A methionine on one of the target's strands, just past a loop tyrosine and glycine, marked the site addressed here. The target was a putative 3-methyladenine DNA glycosylase from an unclassified Cenarchaeum, possibly a single domain of it, and the binder was a helical miniprotein of 67 residues. All structures and outcomes were computed, and none was measured experimentally.

Target sequence: MILPRKFYCNKTNLVATSLLGKRLVRTINNVKLSGIIQETEAYGHHDDPDSHAYNGRTNRNSPMFGEVGRVYVYFIYGMHYCFNVVCRAPDVMAGAVLIRSIKPEDGVSHMMANRKRETLTNLTDGPAKLTQSLRITTEQNNEDLTTYGTIHIEDANMAPQNIVRKSRVGVKSTIDWNFSCSF

Starting binder: MVKLTKKQKQFRDIIKILGFDMLEEVIEDKYKNGEISEEQYKEYKQIVKDLKKLKEEYGDDFWYLNQ

The two are predicted to dock like this:
């Protein structure tokens, strides 16, 4: 069942935790690619000095201030694409969750071809790896995750195991915003 | 006092999200695919090498150099 918009209308770190075990679905020319979310990283607004949104809205980070349940993709310094989900509590102006790792499920052979790899090992266990595998680029920016389109997130009826909370790499904040699990 | 170049700061920002290993993989892929020159490839490899040394030397303070 596709996750409704109200799922994304909650504290960003709670949504980040709740996304663990959900299915990310990418559809390309009627071919379904999917993976189970196993690592997320929350980015807030004024409560988060290390967020893109800390100092306010820009053209690049504009989706973080828009409708929850939409895609936010950016291309960092020309190196790779980062896939984010817009989510925040109703009284917060900006927020997003970076999807850092998925466990591949449907469409593995297409993912391997997209990355020019011949094995499952390390196919989608990083933010750039999963966007390469799923062919996610800025073309998906602002797409609505709550409708059946080229990309959505749905309930997989999976309970994540061994949830781990961590600080984000290279931040002074004491808030744990990185979440991971096993299955 | 350690001073980072603009490119070193950009690469540190990328490493914060990707980690060192994935950035190295991206650089290799870009070179293999003809997206960067041999000169750029050597430069990027050297930047990553230098940043690894700084991370070893400064530990967690690495993230705050030149802030």
């Amino acid at each position: 069942m596709i996750l409704p918009r109200k799922f994304y209308c909650n504290k960003t770190n709670l949504v980040a935790t709740s996304l663990l075990g959900k299915r990310l679905v990418r559809t390309i020319n009627n071919v379904k690619l999917s993976g189970i979310i196993q690592e997320t990283e929350a980015y807030g607004h004024h409560d988060d000095p290390d967020s893109h949104a800390y100092n306010g809205r820009t053209n690049r980070n504009s989706p973080m201030f828009g409708e929850v349940g939409r895609v936010y993709v950016y291309f960092i310094y020309g190196m790779h694409y980062c896939f984010n989900v817009v989510c925040r509590a109703p009284d917060v102006m900006a927020g997003a969750v970076l999807i850092r790792s998925i466990k591949p499920e449907d469409g593995v052979s297409h993912m391997m071809a997209n990355r020019k790899r011949e094995t499952l090992t390390n196919l989608t266990d990083g933010p750039a790896k999963l966007t390469q595998s799923l062919r996610i680029t800025t073309e998906q920016n602002n797409e609505d995750l709550t409708t059946y389109g080229t990309i959505h997130i749905e309930d997989a009826n999976m309970a994540p195991q061994n949830i781990v909370r961590k600080s984000r790499v290279g931040v002074k904040s004491t808030i744990d915003w990185n979440f991971s699990c096993s299955f | 006092m350690v001073k980072l170049t603009k490119k070193q700061k950009q690469f540190r920002d990328i490493i914060k999200i990707l980690g060192f290993d994935m950035l190295e993989e991206v650089i290799e892929d870009k070179y293999k695919n003809g997206e960067i020159s041999e000169e750029q490839y050597k430069e990027y490899k050297q930047i990553v090498k230098d940043l690894k040394k700084l991370k070893e030397e400064y530990g967690d303070d690495f993230w705050y150099l030149n802030q």

The first candidate combined D29Y and K30L on the binder's second helix. Asp29 had grazed the target's Gln132, while Lys30 had hydrogen-bonded to the Gly78 backbone and leaned on Met79. Compared with the incumbent, at this point the starting design, the pair produced far looser predicted binding. No reliable pose emerged. Leucine cannot make lysine's hydrogen bond, though the bulky tyrosine may also have interfered.

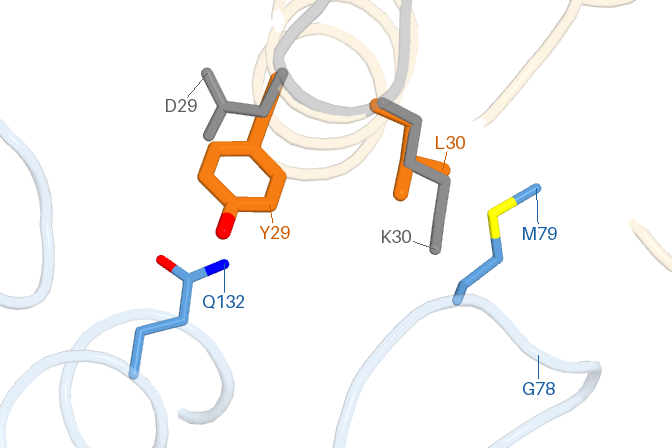
K30L and D29Y, laid onto the earlier pose near Gly78, Met79 and Gln132, with old side chains gray, new ones orange and target residues blue. Throughout, dashed lines are the polar contacts of just the one model drawn; a bond that most other predictions lack is treated as absent in the text.

Next came K16R and K53D. Lys16 had brushed the target's Val169 and Gly170, and Lys53 had no steady partner. By the model's reckoning, this variant was a weaker binder than the incumbent. Its placement was uncertain, and such sparse original contacts did not explain the loss.

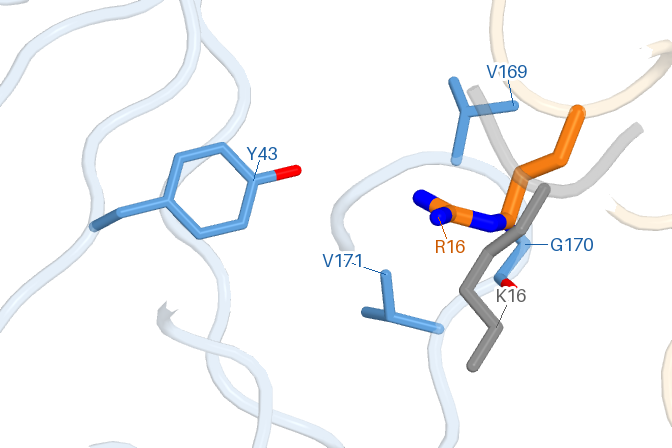
K16R beside the target's Val169, Gly170 and Val171.

I14W and L18Q changed the first helix, where Ile14 had rested against the target's Ile76, Tyr77 and Met79, and Leu18 against His80. With these mutations, the prediction left the incumbent much the better binder. The variant found no convincing pose, perhaps because tryptophan crowded a close fit or glutamine made a nonpolar contact polar.

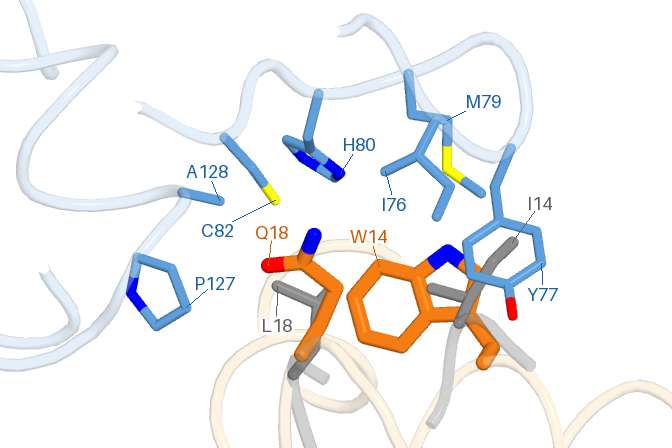
I14W and L18Q near the target's Ile76, Tyr77, Met79 and His80.

E25A and Y64F replaced a glutamate paired with the target's Arg115 and a tyrosine lying against Lys172. Against the incumbent, the computed verdict was far weaker binding. The complex could not be modelled with confidence. Losing the salt bridge seemed a likelier cause than losing a hydroxyl.

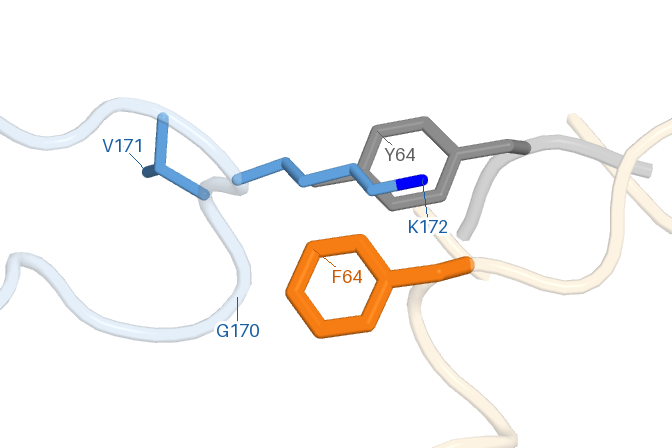
Y64F beside the target's Gly170, Val171 and Lys172.

F11A and W63T exchanged aromatic rings that had touched the target's Met79 and Val169, respectively. In the model, the pair seemed to hurt binding badly. No dependable pose remained. The much smaller side chains probably gave up nonpolar surface, and may have loosened the binder's own fold.

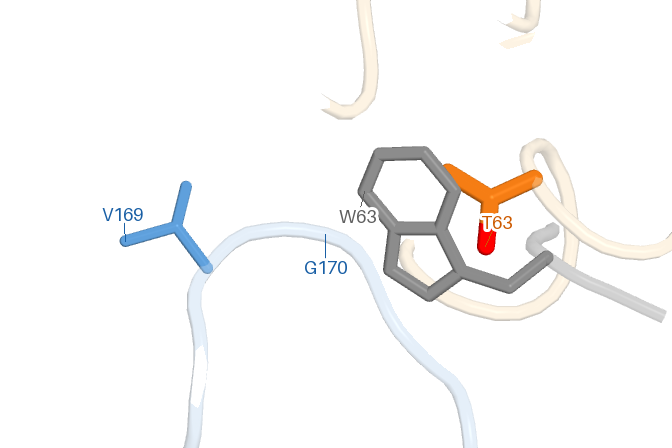
W63T near the target's Val169 and Gly170.

K16Q and I17Q altered neighbors. Lys16 had skimmed the target's Val169 and Gly170, while Ile17 had contacted Pro127 and hydrogen-bonded through its backbone to Arg100. For this variant, the predicted interface bound far worse, and no pose was trustworthy. A backbone bond can survive substitution, so lost nonpolar packing or lost charge was the more plausible cause.

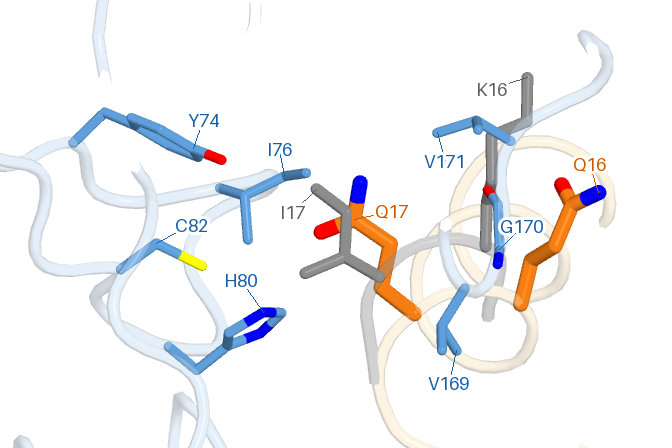
I17Q and K16Q near the target's Ile76, His80, Cys82 and Val169.

D13E was then paired with Y64F. Asp13 had both hydrogen-bonded to and lain against the target's Tyr77, and Tyr64 had met Lys172. Relative to the incumbent, these mutations produced tighter predicted binding, and both were carried forward. Glu13 kept the packing without the hydrogen bond, and Phe64 added Gly170. The binder's Ile17, Leu18 and Met22 also reached the target's Cys82, Pro127 and Gly126, respectively, suggesting a snugger fit. Neither mutation could claim sole credit, but the tolerance of Phe64 pointed to E25A as the earlier liability.

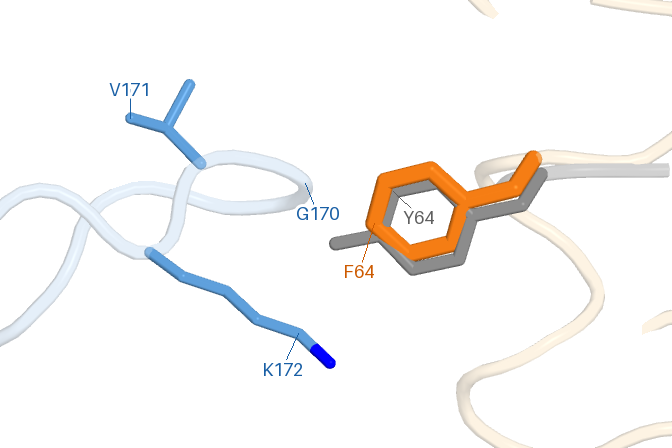
Y64F against the target's Gly170, Val171 and Lys172.

E25Q and I27V followed. In the new incumbent, Glu25 formed a salt bridge with the target's Lys129, and Ile27 only just reached Met79. The model judged this variant the weaker binder. Gln25 merely grazed Arg115 and Arg117, Val27 made no lasting contact, and the binder's Leu18 left His80, despite small gains nearby. A neutral amide was probably a poor substitute for a carboxylate among these basic residues.

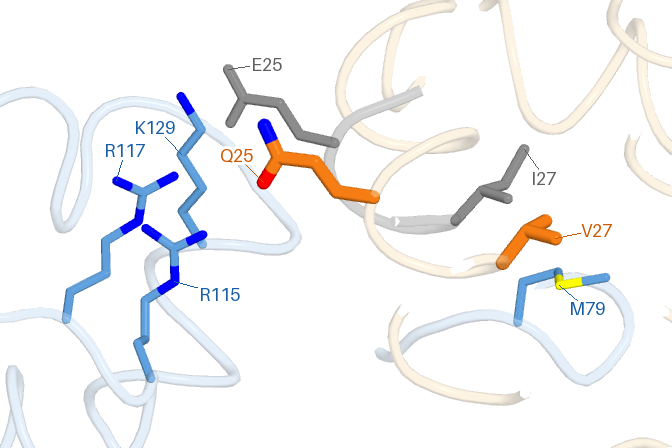
E25Q and I27V with the target's Met79, Arg115, Arg117 and Lys129.

E25G and F64I replaced that same glutamate and the ring resting on the target's Gly170 and Lys172. The incumbent was expected to remain the better binder. Neither new residue held on to the target. Glycine offers no charge and tends to destabilize helices, while isoleucine may have lacked the ring's reach.

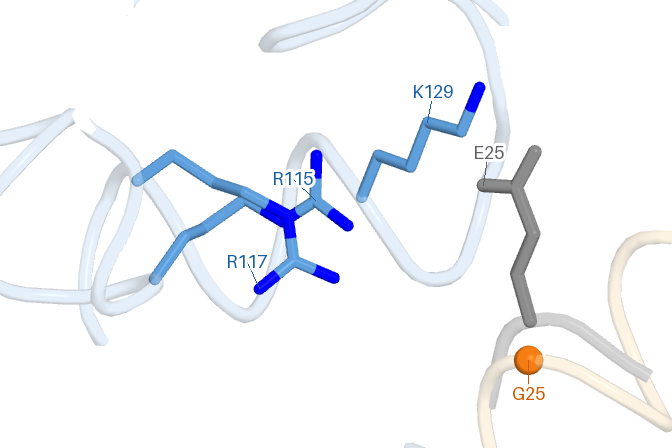
E25G near the target's Arg115, Arg117 and Lys129.

K16I and L18F returned to the first helix. Lys16 by then paired with the target's Asp50 and touched Val169, while Leu18 nestled among His80, Pro127 and Ala128. Versus the incumbent, predicted binding was much weaker, with no credible pose. Either the missing charge or a ring too large for leucine's space could have been responsible.

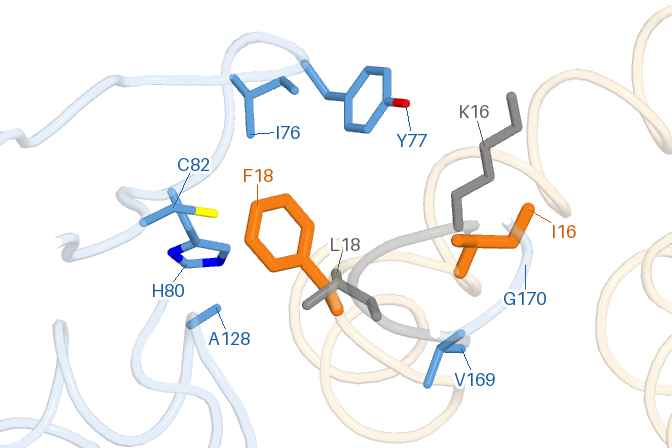
L18F and K16I near the target's His80, Ala128, Val169 and Gly170.

I17Q reappeared alongside W63F. Ile17 had packed against the target's Cys82 and Pro127 and kept its backbone bond to Arg100, and Trp63 had covered Val169 and Gly170. Computationally, the pair seemed very harmful to binding, and the pose was unresolved. A second large loss involving Gln17 suggested that this position preferred a nonpolar side chain, although I17Q was never tested alone.

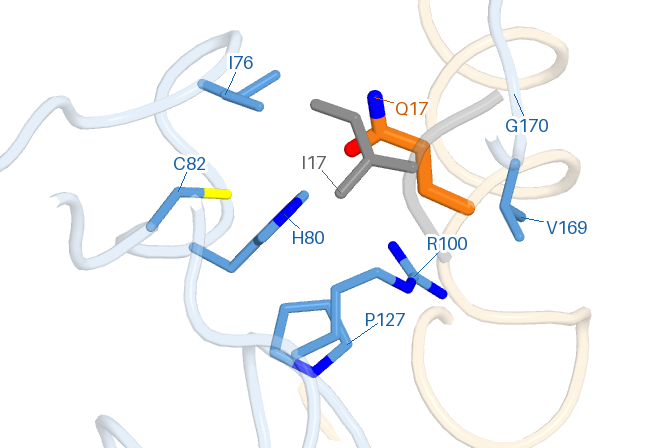
I17Q near the target's Cys82, Arg100 and Pro127.

F11L and E25D shortened residues that had engaged the target's Met79 and Lys129, respectively. The modelled interface bound worse than the incumbent's. Leu11 lost its contact, Asp25 paired with Arg117, and the binder shifted. It gained hydrogen bonds but lost packing from its Gln10 and Glu13 to Tyr77, and from Ile14 to Ile76. Retaining the charge was apparently not enough once both side chains had shrunk.

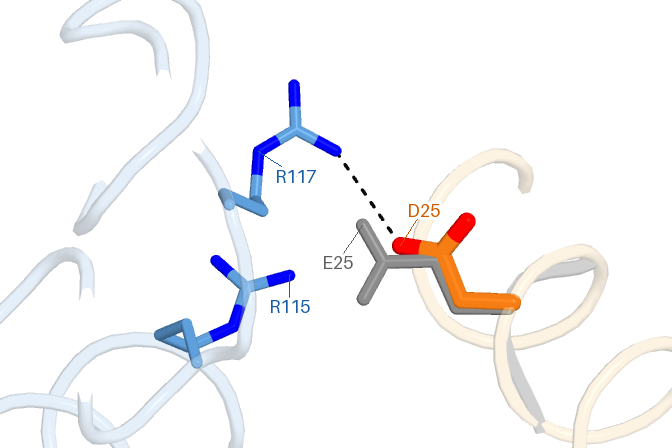
E25D near the target's Arg115 and Arg117, with the old binder laid onto the new pose.

I14L and E25Y changed the isoleucine lying on the target's Ile76, Tyr77 and Met79, and the glutamate paired with Lys129. Compared with the incumbent, they produced looser predicted binding. Leu14 kept the same partners and Tyr25 hydrogen-bonded to Arg115, but the binder's Phe11, Leu23 and Tyr44 all lost touch with Met79. That thinner coverage and the missing salt bridge probably outweighed small gains at the target's Gly170 and Val171.

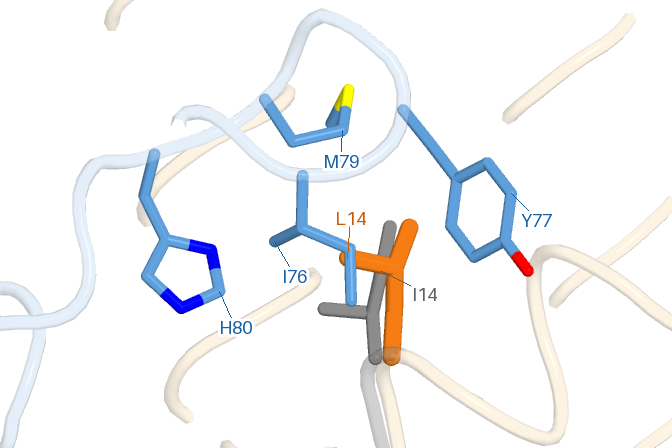
I14L against the target's Ile76, Tyr77 and Met79.

M22E and N33D lay on the second helix, where Met22 had touched the target's Gly126, Pro127 and Lys129, and Asn33 had touched Lys116. By the model's reckoning, this was a far stronger binder, and it became the incumbent with both mutations. Glu22 hydrogen-bonded to the backbone of Ala128 and Lys129, and Asp33 formed a salt bridge with Lys116. Backbone NH groups at the start of a helix welcome a carboxylate, and the surrounding surface was basic, so both acids plausibly contributed.

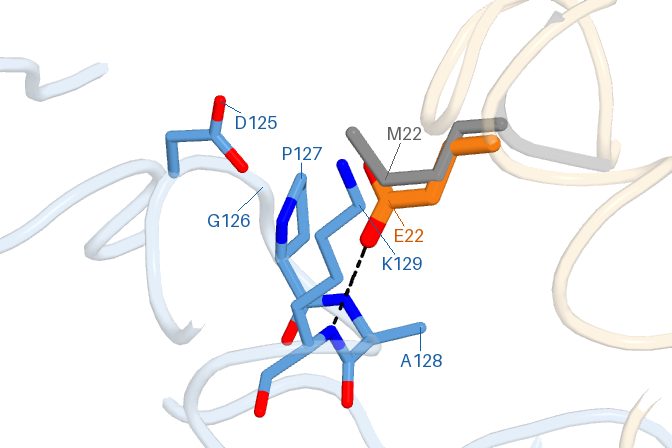
M22E beside the target's Gly126, Pro127, Ala128 and Lys129.

Q40E and L54I altered third-helix residues with no steady target contact. The variant was predicted to roughly match the incumbent, which was retained. Both new residues stayed off the interface, probably explaining the tie, although the binder's Lys30 lost its hydrogen bond to Gly78.

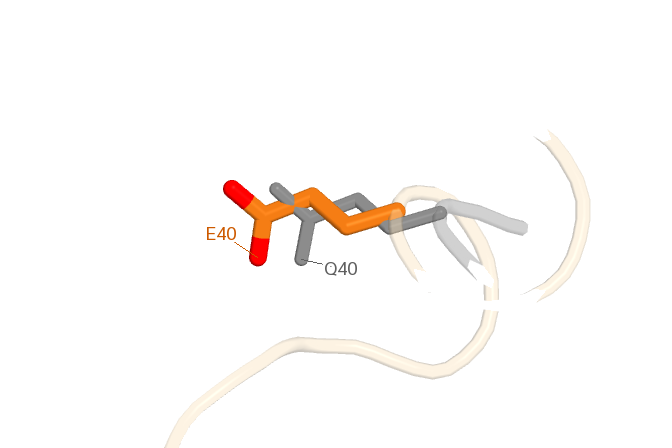
Q40E, with no target residue close enough to be drawn.

Q10W and Y44W replaced a glutamine resting on the target's Tyr77 and a tyrosine at the fringe of Met79. Against the incumbent, computed binding was weaker. Trp10 packed against Tyr77 and hydrogen-bonded to its backbone, and Trp44 settled on Met79. However, the binder's Ile14 lost Ile76, and Ile17 lost Cys82 and Pro127, as though bulk at the edge had pried the center away.

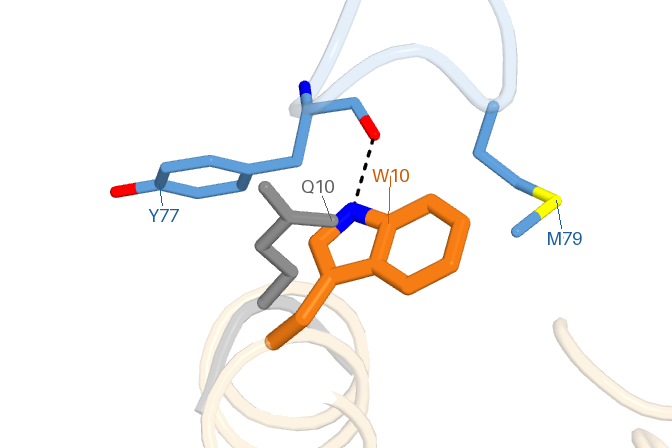
Q10W near the target's Tyr77 and Met79.

E22K and E25Q replaced the glutamate bonded to the target's Ala128 and Lys129 backbone and the one by then bridging Arg115, Arg117 and Lys129. In the prediction, they seemed to hurt binding severely. No reliable pose was found, consistent with removing acids and pointing a lysine at a positive surface.

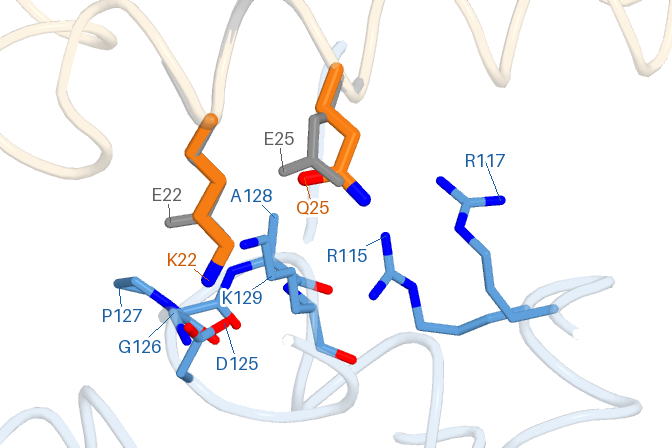
E22K and E25Q, laid onto the earlier pose near the target's Arg115, Arg117, Ala128 and Lys129.

The best design overall carried D13E, M22E, N33D and Y64F. Its modelled interface was confident, and its predicted binding was far better than that of the starting design.

Final binder: MVKLTKKQKQFREIIKILGFDELEEVIEDKYKDGEISEEQYKEYKQIVKDLKKLKEEYGDDFWFLNQ

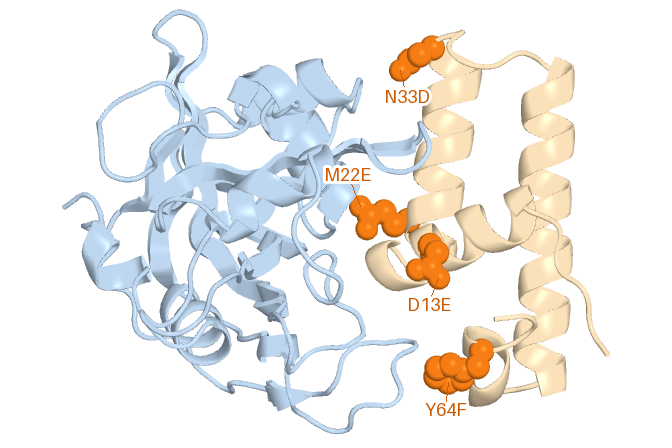
The final complex, with the target pale blue, the binder pale orange and side chains that differ from the start as orange spheres.

Because mutations came in pairs, preferences at single positions remained inferences. The predictions favored a center of moderately sized nonpolar binder residues: Ile14 on the target's Ile76, Tyr77 and Met79, Ile17 on Cys82 and Pro127, and Leu18 on His80, Pro127 and Ala128. The binder's Gln10 and Glu13 flanked Tyr77, its Val26 and Lys30 covered Met79, and its aromatic Trp63 and Phe64 lay along the loop from Val169 to Lys172.

The predictions also favored acids along the binder's second helix, with Glu22 at the target's Ala128 and Lys129 backbone, and Glu25, Asp29 and Asp33 facing the patch of Arg115, Lys116, Arg117 and Lys129. They counted against candidates that replaced Glu25 or Lys16, put positive charge at position 22, shrank the aromatics, or brought extra bulk or polar side chains into the nonpolar center.